# Editing a nanobody against an SRPBCC family protein

The target, an SRPBCC family protein: MTKNIISKIVELENCSEENLSKAVYKSEIWEEISPVNEMKAEFRSPNVLYSEIIDRVAVLNYPIELQGELVLTDKGVESDKGHLIEFNVRNNKDVKKLEGNLRIKNLQENKVKIGVFIHTFLLESDFLNLVGKNAWELVLRTKITDLLRNLEKLCKERSISNFL

The starting nanobody, numbered sequentially along its chain: QVQLQESGGGLVQAGGSLRLSCAASEHTSSIYSVGWFRQAPGKEREFVAAIHLEVDFTYYADSVKGRFTISRDNAKRTQYLQMSSLKPEDTAVYYCAALSEDSFYIDEDKYDYWGQGTQVTVSS

Structure prediction before any mutation:
């Protein structure tokens, strides 16, 4: 069992496992919640999200342009653990590997627990030399936090169903 | 609640050095990042430096890069701002701030806990 290098878990109100598991397959949701300056996203097959990102990361003081694919693999619902969706990045010139999963589990009464877990994060060596791996892991941790806070906002506003 | 206490401020001549300390209480929250901010009279508070306590990562404002060093004492919920080659424009009240989320920010709005501040005055 590979140990997670990043684990972020939040409880969200006014969202359900059913709605969130559908929402991850809507490119408009990714465009809405991604904490980046610009994002263009589209599913190019039922489970492959292509995206182009432009972002200014404060600690790097440079704009970053990234593109690649996020592959989603739905593993189904496990009664005690909720819905498992695995993900990995491919076709990204700067990221050799980024692998992990989402866990989405209903709690009582319109409350849902969602976790984002990263177990593998490897960069191409040229990209790594810019700032080092530890700095990029910290950037990733921060982006996941902000992404989950943007999702929390959509849940609080009861806006998720507008995308479904 | 986390309580933060700065110490080590004072009066120093230009070109001198000073070390500020930020001690955190052992209360209910985990602290992941500590930042230093400063506010000169009549100015907005500005970012100085920050450290992520688990990842060995530090970041500095351009105005202090190469002159200030942020560090920590792993055994004692304490981190330090070593200030060298001080200039009159470094005169300010210095605040430490703490983040209880495993993230890294330079925006003051993201920080959860704040100290009361310590005065640093750099004379010509």
């Amino acid at each position: 069992m590979t140990k997670n290098i990043i684990s972020k878990i939040v409880e969200l109100e006014n969202c359900s496992e059913e709605n969130l598991s559908k929402a991850v397959y809507k490119s408009e949701i990714w465009e809405e919640i991604s904490p980046v300056n610009e994002m263009k996203a589209e599913f190019r097959s039922p489970n492959v999200l292509y995206s182009e990102i432009i972002d200014r990361v404060a600690v790097l003081n440079y704009p970053i342009e990234l593109q690649g694919e996020l592959v989603l693999t739905d593993k189904g619902v496990e009664s005690d653990k909720g819905h498992l969706i695995e993900f990995n990045v491919r076709n990204n010139k700067d990221v050799k590997k980024l692998e992990g999963n989402l866990r989405i589990k209903n709690l009582q009464e319109n409350k849902v627990k969602i976790g984002v877990f990263i177990h593998t994060f490897l960069l191409e060596s040229d990209f790594l030399n810019l700032v080092g791996k530890n700095a990029w892991e910290l950037v990733l941790r921060t982006k996941i936090t902000d992404l989950l806070r943007n999702l929390e906002k959509l849940c609080k506003e009861r806006s998720i169903s507008n995308f479904l | 609640q986390v309580q933060l206490q700065e110490s080590g401020g004072g009066l120093v001549q230009a070109g001198g050095s000073l070390r500020l300390s930020c001690a955190a209480s052992e209360h209910t929250s985990s602290i992941y990042s500590v930042g230093w901010f400063r506010q000169a009279p009549g100015k907005e508070r500005e970012f100085v430096a920050a450290i992520h306590l688990e990842v060995d990562f530090t970041y500095y404002a351009d105005s202090v890069k190469g002159r200030f060093t942020i560090s920590r004492d792993n055994a004692k919920r304490t981190q330090y701002l070593q200030m060298s080659s001080l200039k009159p424009e470094d005169t300010a009240v210095y605040y430490c701030a703490a983040l209880s989320e495993d993230s890294f920010y330079i925006d003051e709005d993201k920080y959860d806990y704040w100290g009361q501040g310590t005065q640093v005055t750099v004379s010509s």

Every structure and outcome here was predicted, and none came from a measurement.

## CDR3 beside the target's Lys8 and Arg141

For the binder edit Asp102→Glu, predicted affinity declined steeply from the reference, the best design so far, which was still the starting nanobody. Asp102 had formed a salt bridge with target Arg141 and a backbone hydrogen bond with target Lys8. Glutamate kept the charge, yet the variant could not be placed reliably on the target, suggesting that one extra methylene group spoiled the fit.

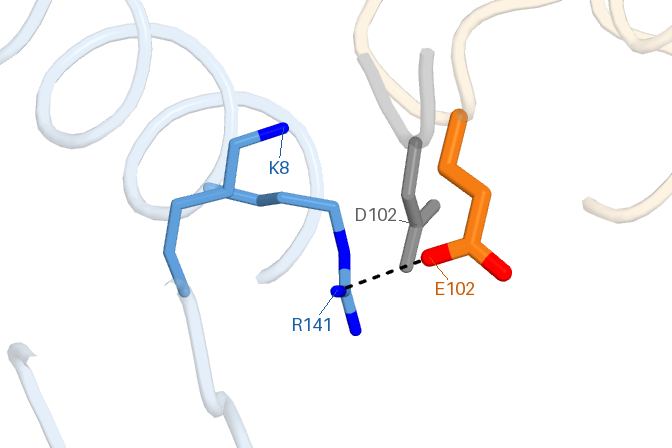
Asp102→Glu beside target Lys8 and Arg141, with the old side chain gray, the new one orange and target residues blue. These views use one predicted model apiece and draw its polar contacts as dashes; the description keeps to bonds found in a majority of the models.

Think of Asp102→Tyr as a large downgrade to predicted binding. No dependable binding geometry emerged, plausibly because a bulky, neutral ring could not replace the small carboxylate paired with target Arg141.

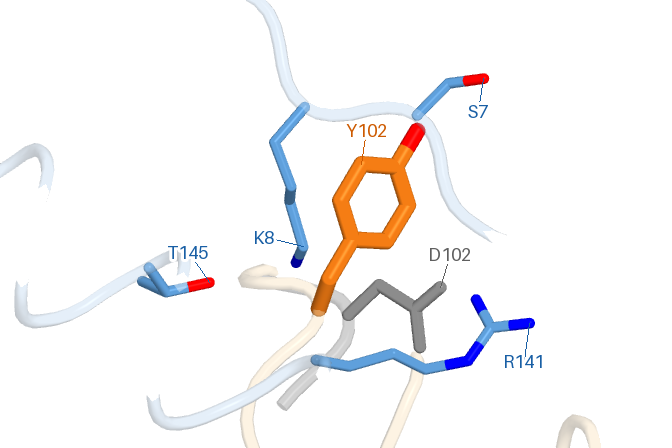
Asp102→Tyr, overlaid on the reference pose, near target Lys8, Arg141 and Thr145.

## The patch around the target's Val59 and Leu138

The variant combining Val55→Ile, Tyr59→Met and Phe104→Glu was modelled as likely far looser than the reference, and its placement was uncertain. Binder Val55 had rested against target Asn134, while binder Tyr59 had touched target Val59 and hydrogen-bonded to the backbone of target Ala58. Binder Phe104 had covered target Val59 and Leu138. A charge on that nonpolar patch was a reasonable suspect, though any of the edits could have contributed.

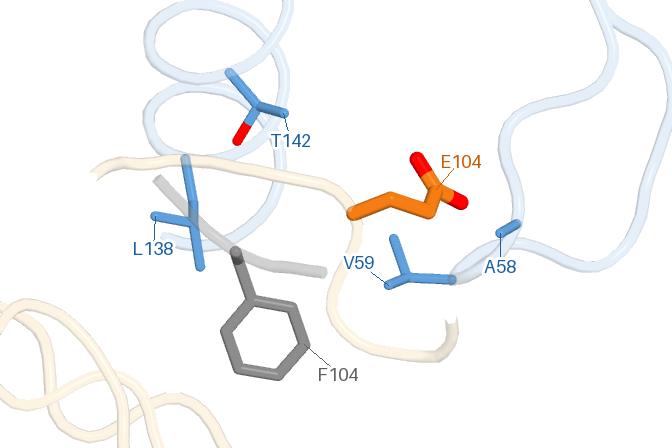
Phe104→Glu, overlaid on the reference pose, near target Val59, Leu138 and Thr142.

With Phe104→Asp alone, computed affinity fell far below the reference, and the complex was poorly defined. Burying a carboxylate strips away its water, and the target's Val59 and Leu138 presumably offered nothing to repay that cost.

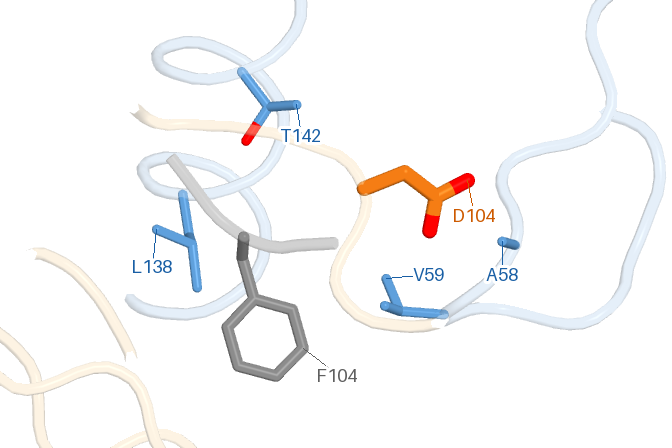
Phe104→Asp, overlaid on the reference pose, near target Val59, Leu138 and Thr142.

Phe57→Arg, in CDR2, amounted to a severe downgrade in expected binding. The ring had lain against target Val59, Ala135 and Leu138, whereas the arginine variant found no convincing position. This surface appeared to suit a positive charge no better than a negative one.

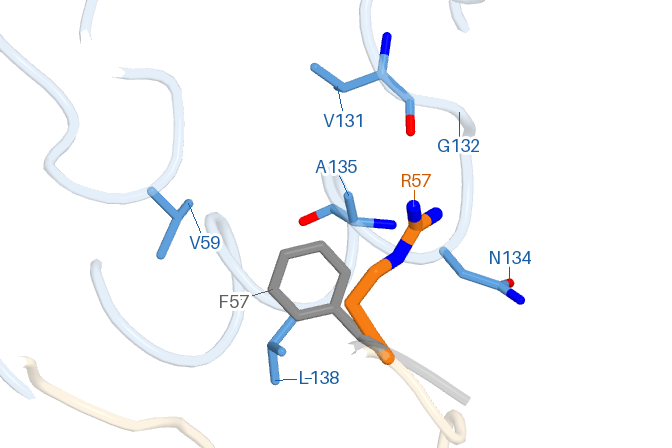
Phe57→Arg, overlaid on the reference pose, near target Val59, Ala135 and Leu138.

## The loops along the target's helical face

Ser103→Gly came out of the prediction as likely tighter than the reference. Serine had leaned on target Thr142 and hydrogen-bonded to target Thr145, while glycine only grazed Thr142. Binder Asp102 also lost its backbone hydrogen bond to target Lys8. In exchange, binder Glu54 and Glu101 gained salt bridges to target Arg141 and Arg149, respectively, and binder Val55 reached Arg141. Glycine's small size or backbone freedom may have let both loops settle differently. This variant became the reference.

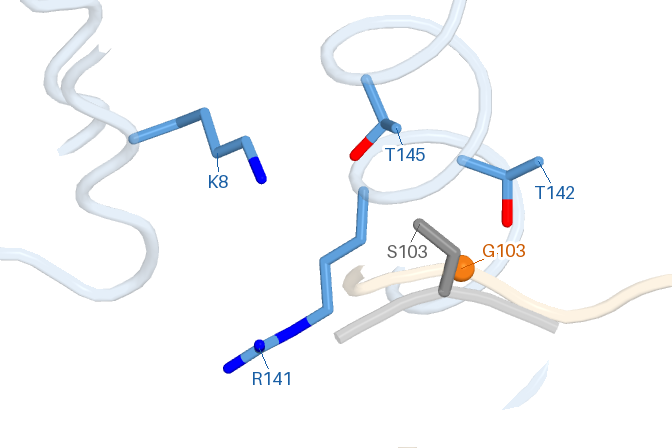
Ser103→Gly with target Lys8, Arg141, Thr142 and Thr145.

For Tyr105→Gln, predicted affinity showed no real departure from the reference. Tyrosine had sat against target Thr142 and Asp146, hydrogen-bonding to the latter, and glutamine merely brushed both. Binder Phe104 lost contact with target Val59, but binder Asp102 gained packing and a salt bridge with target Lys8, perhaps offsetting the losses. The edit was not kept.

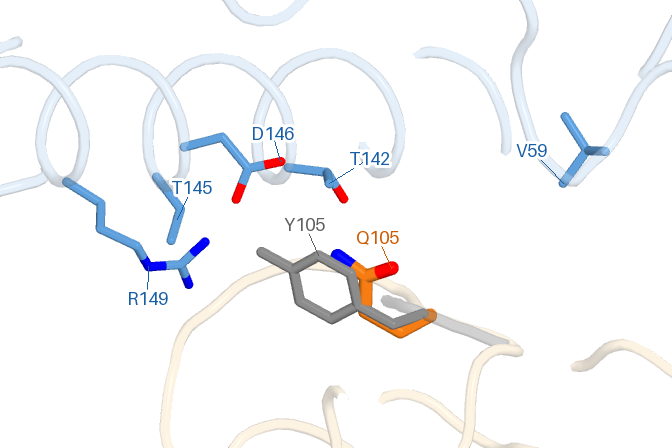
Tyr105→Gln with target Thr142, Asp146 and Arg149.

Think of Tyr59→Trp, Phe104→Leu and Lys110→Arg together as an upgrade to modelled binding. Binder Trp59 stayed against target Val59 but lacked tyrosine's hydrogen bond to target Ala58. Leu104 preserved the contacts with target Val59 and Leu138 and the backbone hydrogen bond to target Thr142, and its branched side chain also reached target Val139. Arg110 added a salt bridge to target Asp146, while remaining near the like charge of target Arg149.

Elsewhere, binder Asp102 gained packing and a salt bridge with target Lys8, and binder Ile106 parted from target Ala58. A closer nonpolar fit and the added charge pairs were both plausible causes, so no single edit earned the credit. All three passed into the new reference.

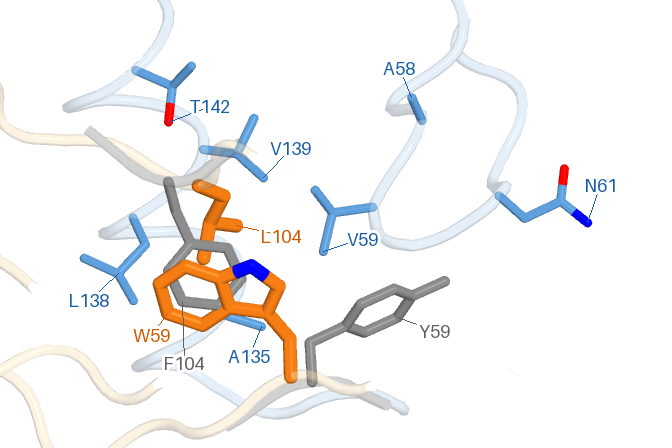
Phe104→Leu and Tyr59→Trp with target Ala58, Val59, Leu138, Val139 and Thr142.

## The base of CDR3

The Leu99→Ser variant was computed as likely tighter than the reference. Neither leucine nor serine touched the target consistently, so the contacts did not explain the result, although an indirect effect on loop shape was possible. Ser99 was carried forward in the reference.

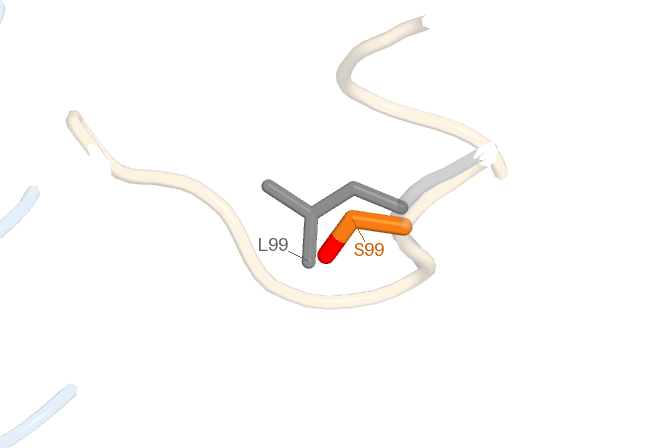
Leu99→Ser, with no target residue close enough to be drawn.

## The middle of CDR3 and its CDR2 neighbours

With Asp102→Trp, expected affinity dropped sharply from the reference. By then Asp102 formed salt bridges with both target Lys8 and Arg141, plus a backbone hydrogen bond to target Thr145. The tryptophan variant had no trustworthy placement, consistent with a need for a short acidic side chain between those positive groups.

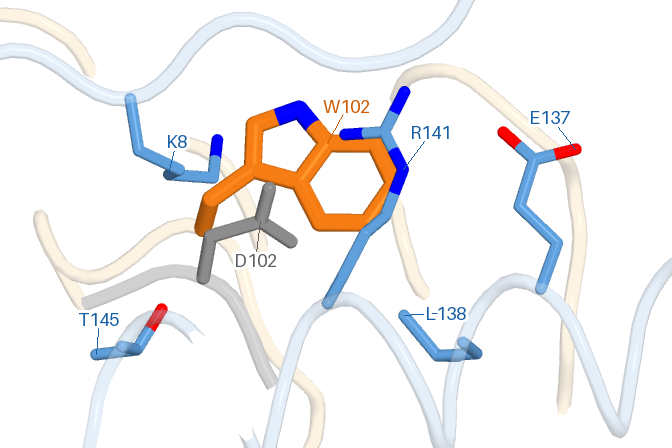
Asp102→Trp, overlaid on the reference pose, near target Lys8, Arg141 and Thr145.

Gly103→Tyr represented a major downgrade to predicted binding. Glycine had only skimmed target Leu138 and Thr142, and with tyrosine the binding arrangement became uncertain. Sparse contacts need not mean spare room: since glycine had also outperformed serine, the loop probably needed to lie close to the helix or bend tightly here.

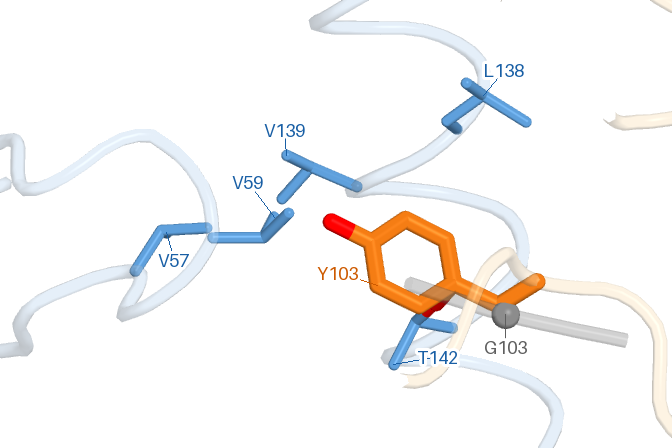
Gly103→Tyr with target Val59, Leu138, Val139 and Thr142.

The variant carrying His52→Asp, Asp102→Trp and Leu104→Arg was predicted to be far looser than the reference, with no well-defined complex. Binder His52 and Leu104 had both touched target Leu138, so two charges were introduced beside a nonpolar residue. Because Asp102→Trp had been very damaging alone, the cost of the other two edits could not be judged.

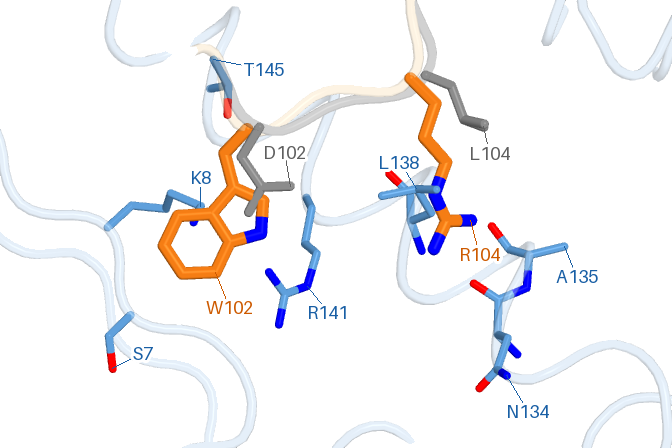
Asp102→Trp and Leu104→Arg, overlaid on the reference pose, near target Lys8, Leu138 and Arg141.

For Leu104→Ala, modelled affinity declined steeply from the reference, and the nanobody's position was unresolved. Alanine was presumably too short to span target Val59, Leu138 and Val139 as leucine had. Together with the aspartate result, this suggested that the site required bulk as well as nonpolar character.

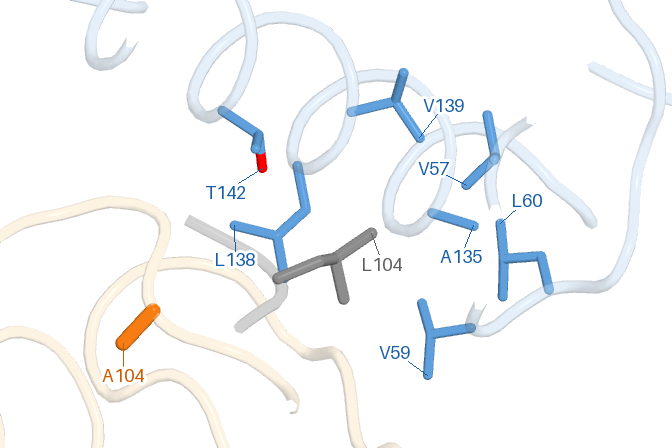
Leu104→Ala, overlaid on the reference pose, near target Val59, Leu138 and Val139.

Think of Val55→Ile, Phe57→Lys and Asp102→Ala jointly as a large downgrade to computed binding, leaving no reliable geometry. Val55 had met target Asn134, Glu137 and Arg141, and Phe57 had covered target Leu60, Ala135 and Leu138. Trading that ring for a charge and removing Asp102's carboxylate both echoed earlier losses, but the individual effects were not separated.

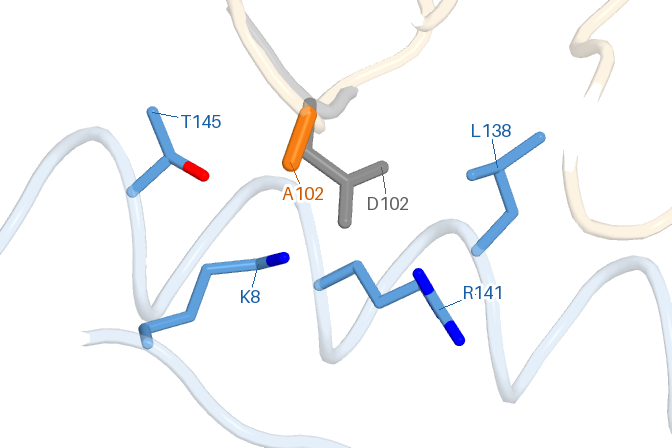
Asp102→Ala, overlaid on the reference pose, near target Lys8, Arg141 and Thr145.

## CDR3 over the target's Thr142 and Asp146

Tyr105→Phe was modelled as likely on par with the reference. The ring still lay against target Thr142, but the contact and hydrogen bond with target Asp146 disappeared, implying that the hydroxyl contributed little. The reference kept tyrosine.

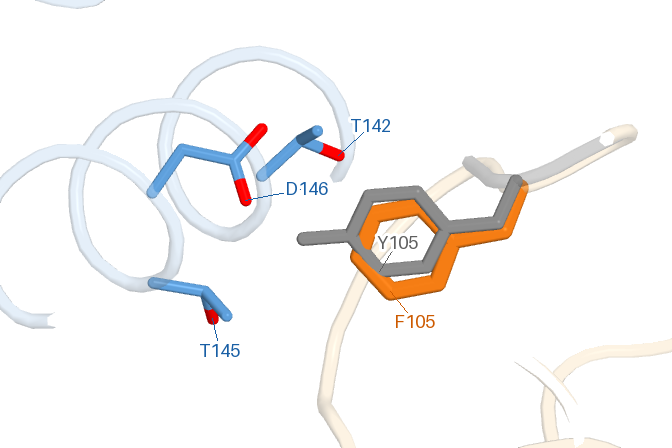
Tyr105→Phe with target Thr142, Thr145 and Asp146.

With Tyr105→Thr, predicted affinity declined from the reference. Threonine made no lasting contact where tyrosine had met target Thr142 and Asp146. Binder Ile106 also lost target Val59, although binder Glu101 gained contact with target Thr145. Since glutamine and phenylalanine had been tolerated, the short, branched threonine may have lacked reach. The edit was dropped.

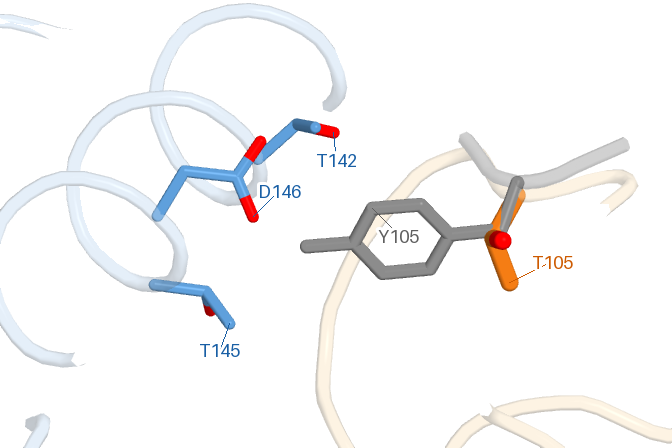
Tyr105→Thr with target Thr142, Thr145 and Asp146.

## The whole interface

The best design carried Tyr59→Trp, Leu99→Ser, Ser103→Gly, Phe104→Leu and Lys110→Arg. It was predicted to bind far better than the starting nanobody, through a confidently modelled interface.

Its sequence: QVQLQESGGGLVQAGGSLRLSCAASEHTSSIYSVGWFRQAPGKEREFVAAIHLEVDFTWYADSVKGRFTISRDNAKRTQYLQMSSLKPEDTAVYYCAASSEDGLYIDEDRYDYWGQGTQVTVSS

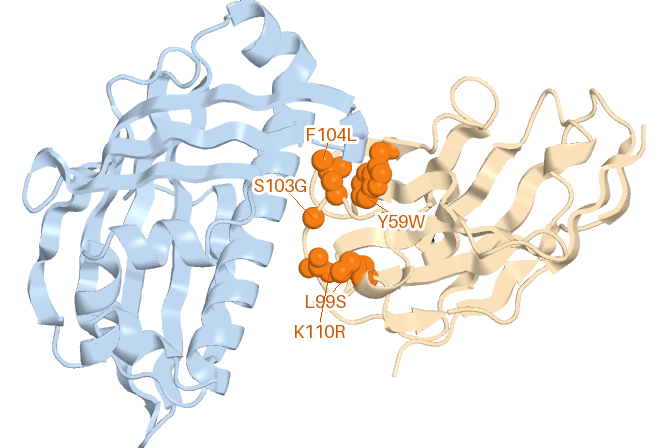
The final complex, with the target pale blue, the binder pale orange and side chains that differ from the start as orange spheres.

The predictions favored a binder that covered the target's nonpolar patch around Val59 and Leu138 and paired with the charges nearby. On the binder, that meant phenylalanine at 57, a sizeable hydrophobic residue such as leucine at 104, glycine at 103, and aspartate at 102 facing target Lys8 and Arg141. Binder Glu54, Glu101 and Arg110 supplied further salt bridges and Trp59 lay on the patch, though Trp59 and Arg110 were introduced only together with Leu104. Serine was preferred to leucine at 99, and position 105 accepted tyrosine, phenylalanine or glutamine. The predictions argued against charge at 57 or 104, alanine at 104, bulk at 103, threonine at 105, and every replacement tried for Asp102, even glutamate.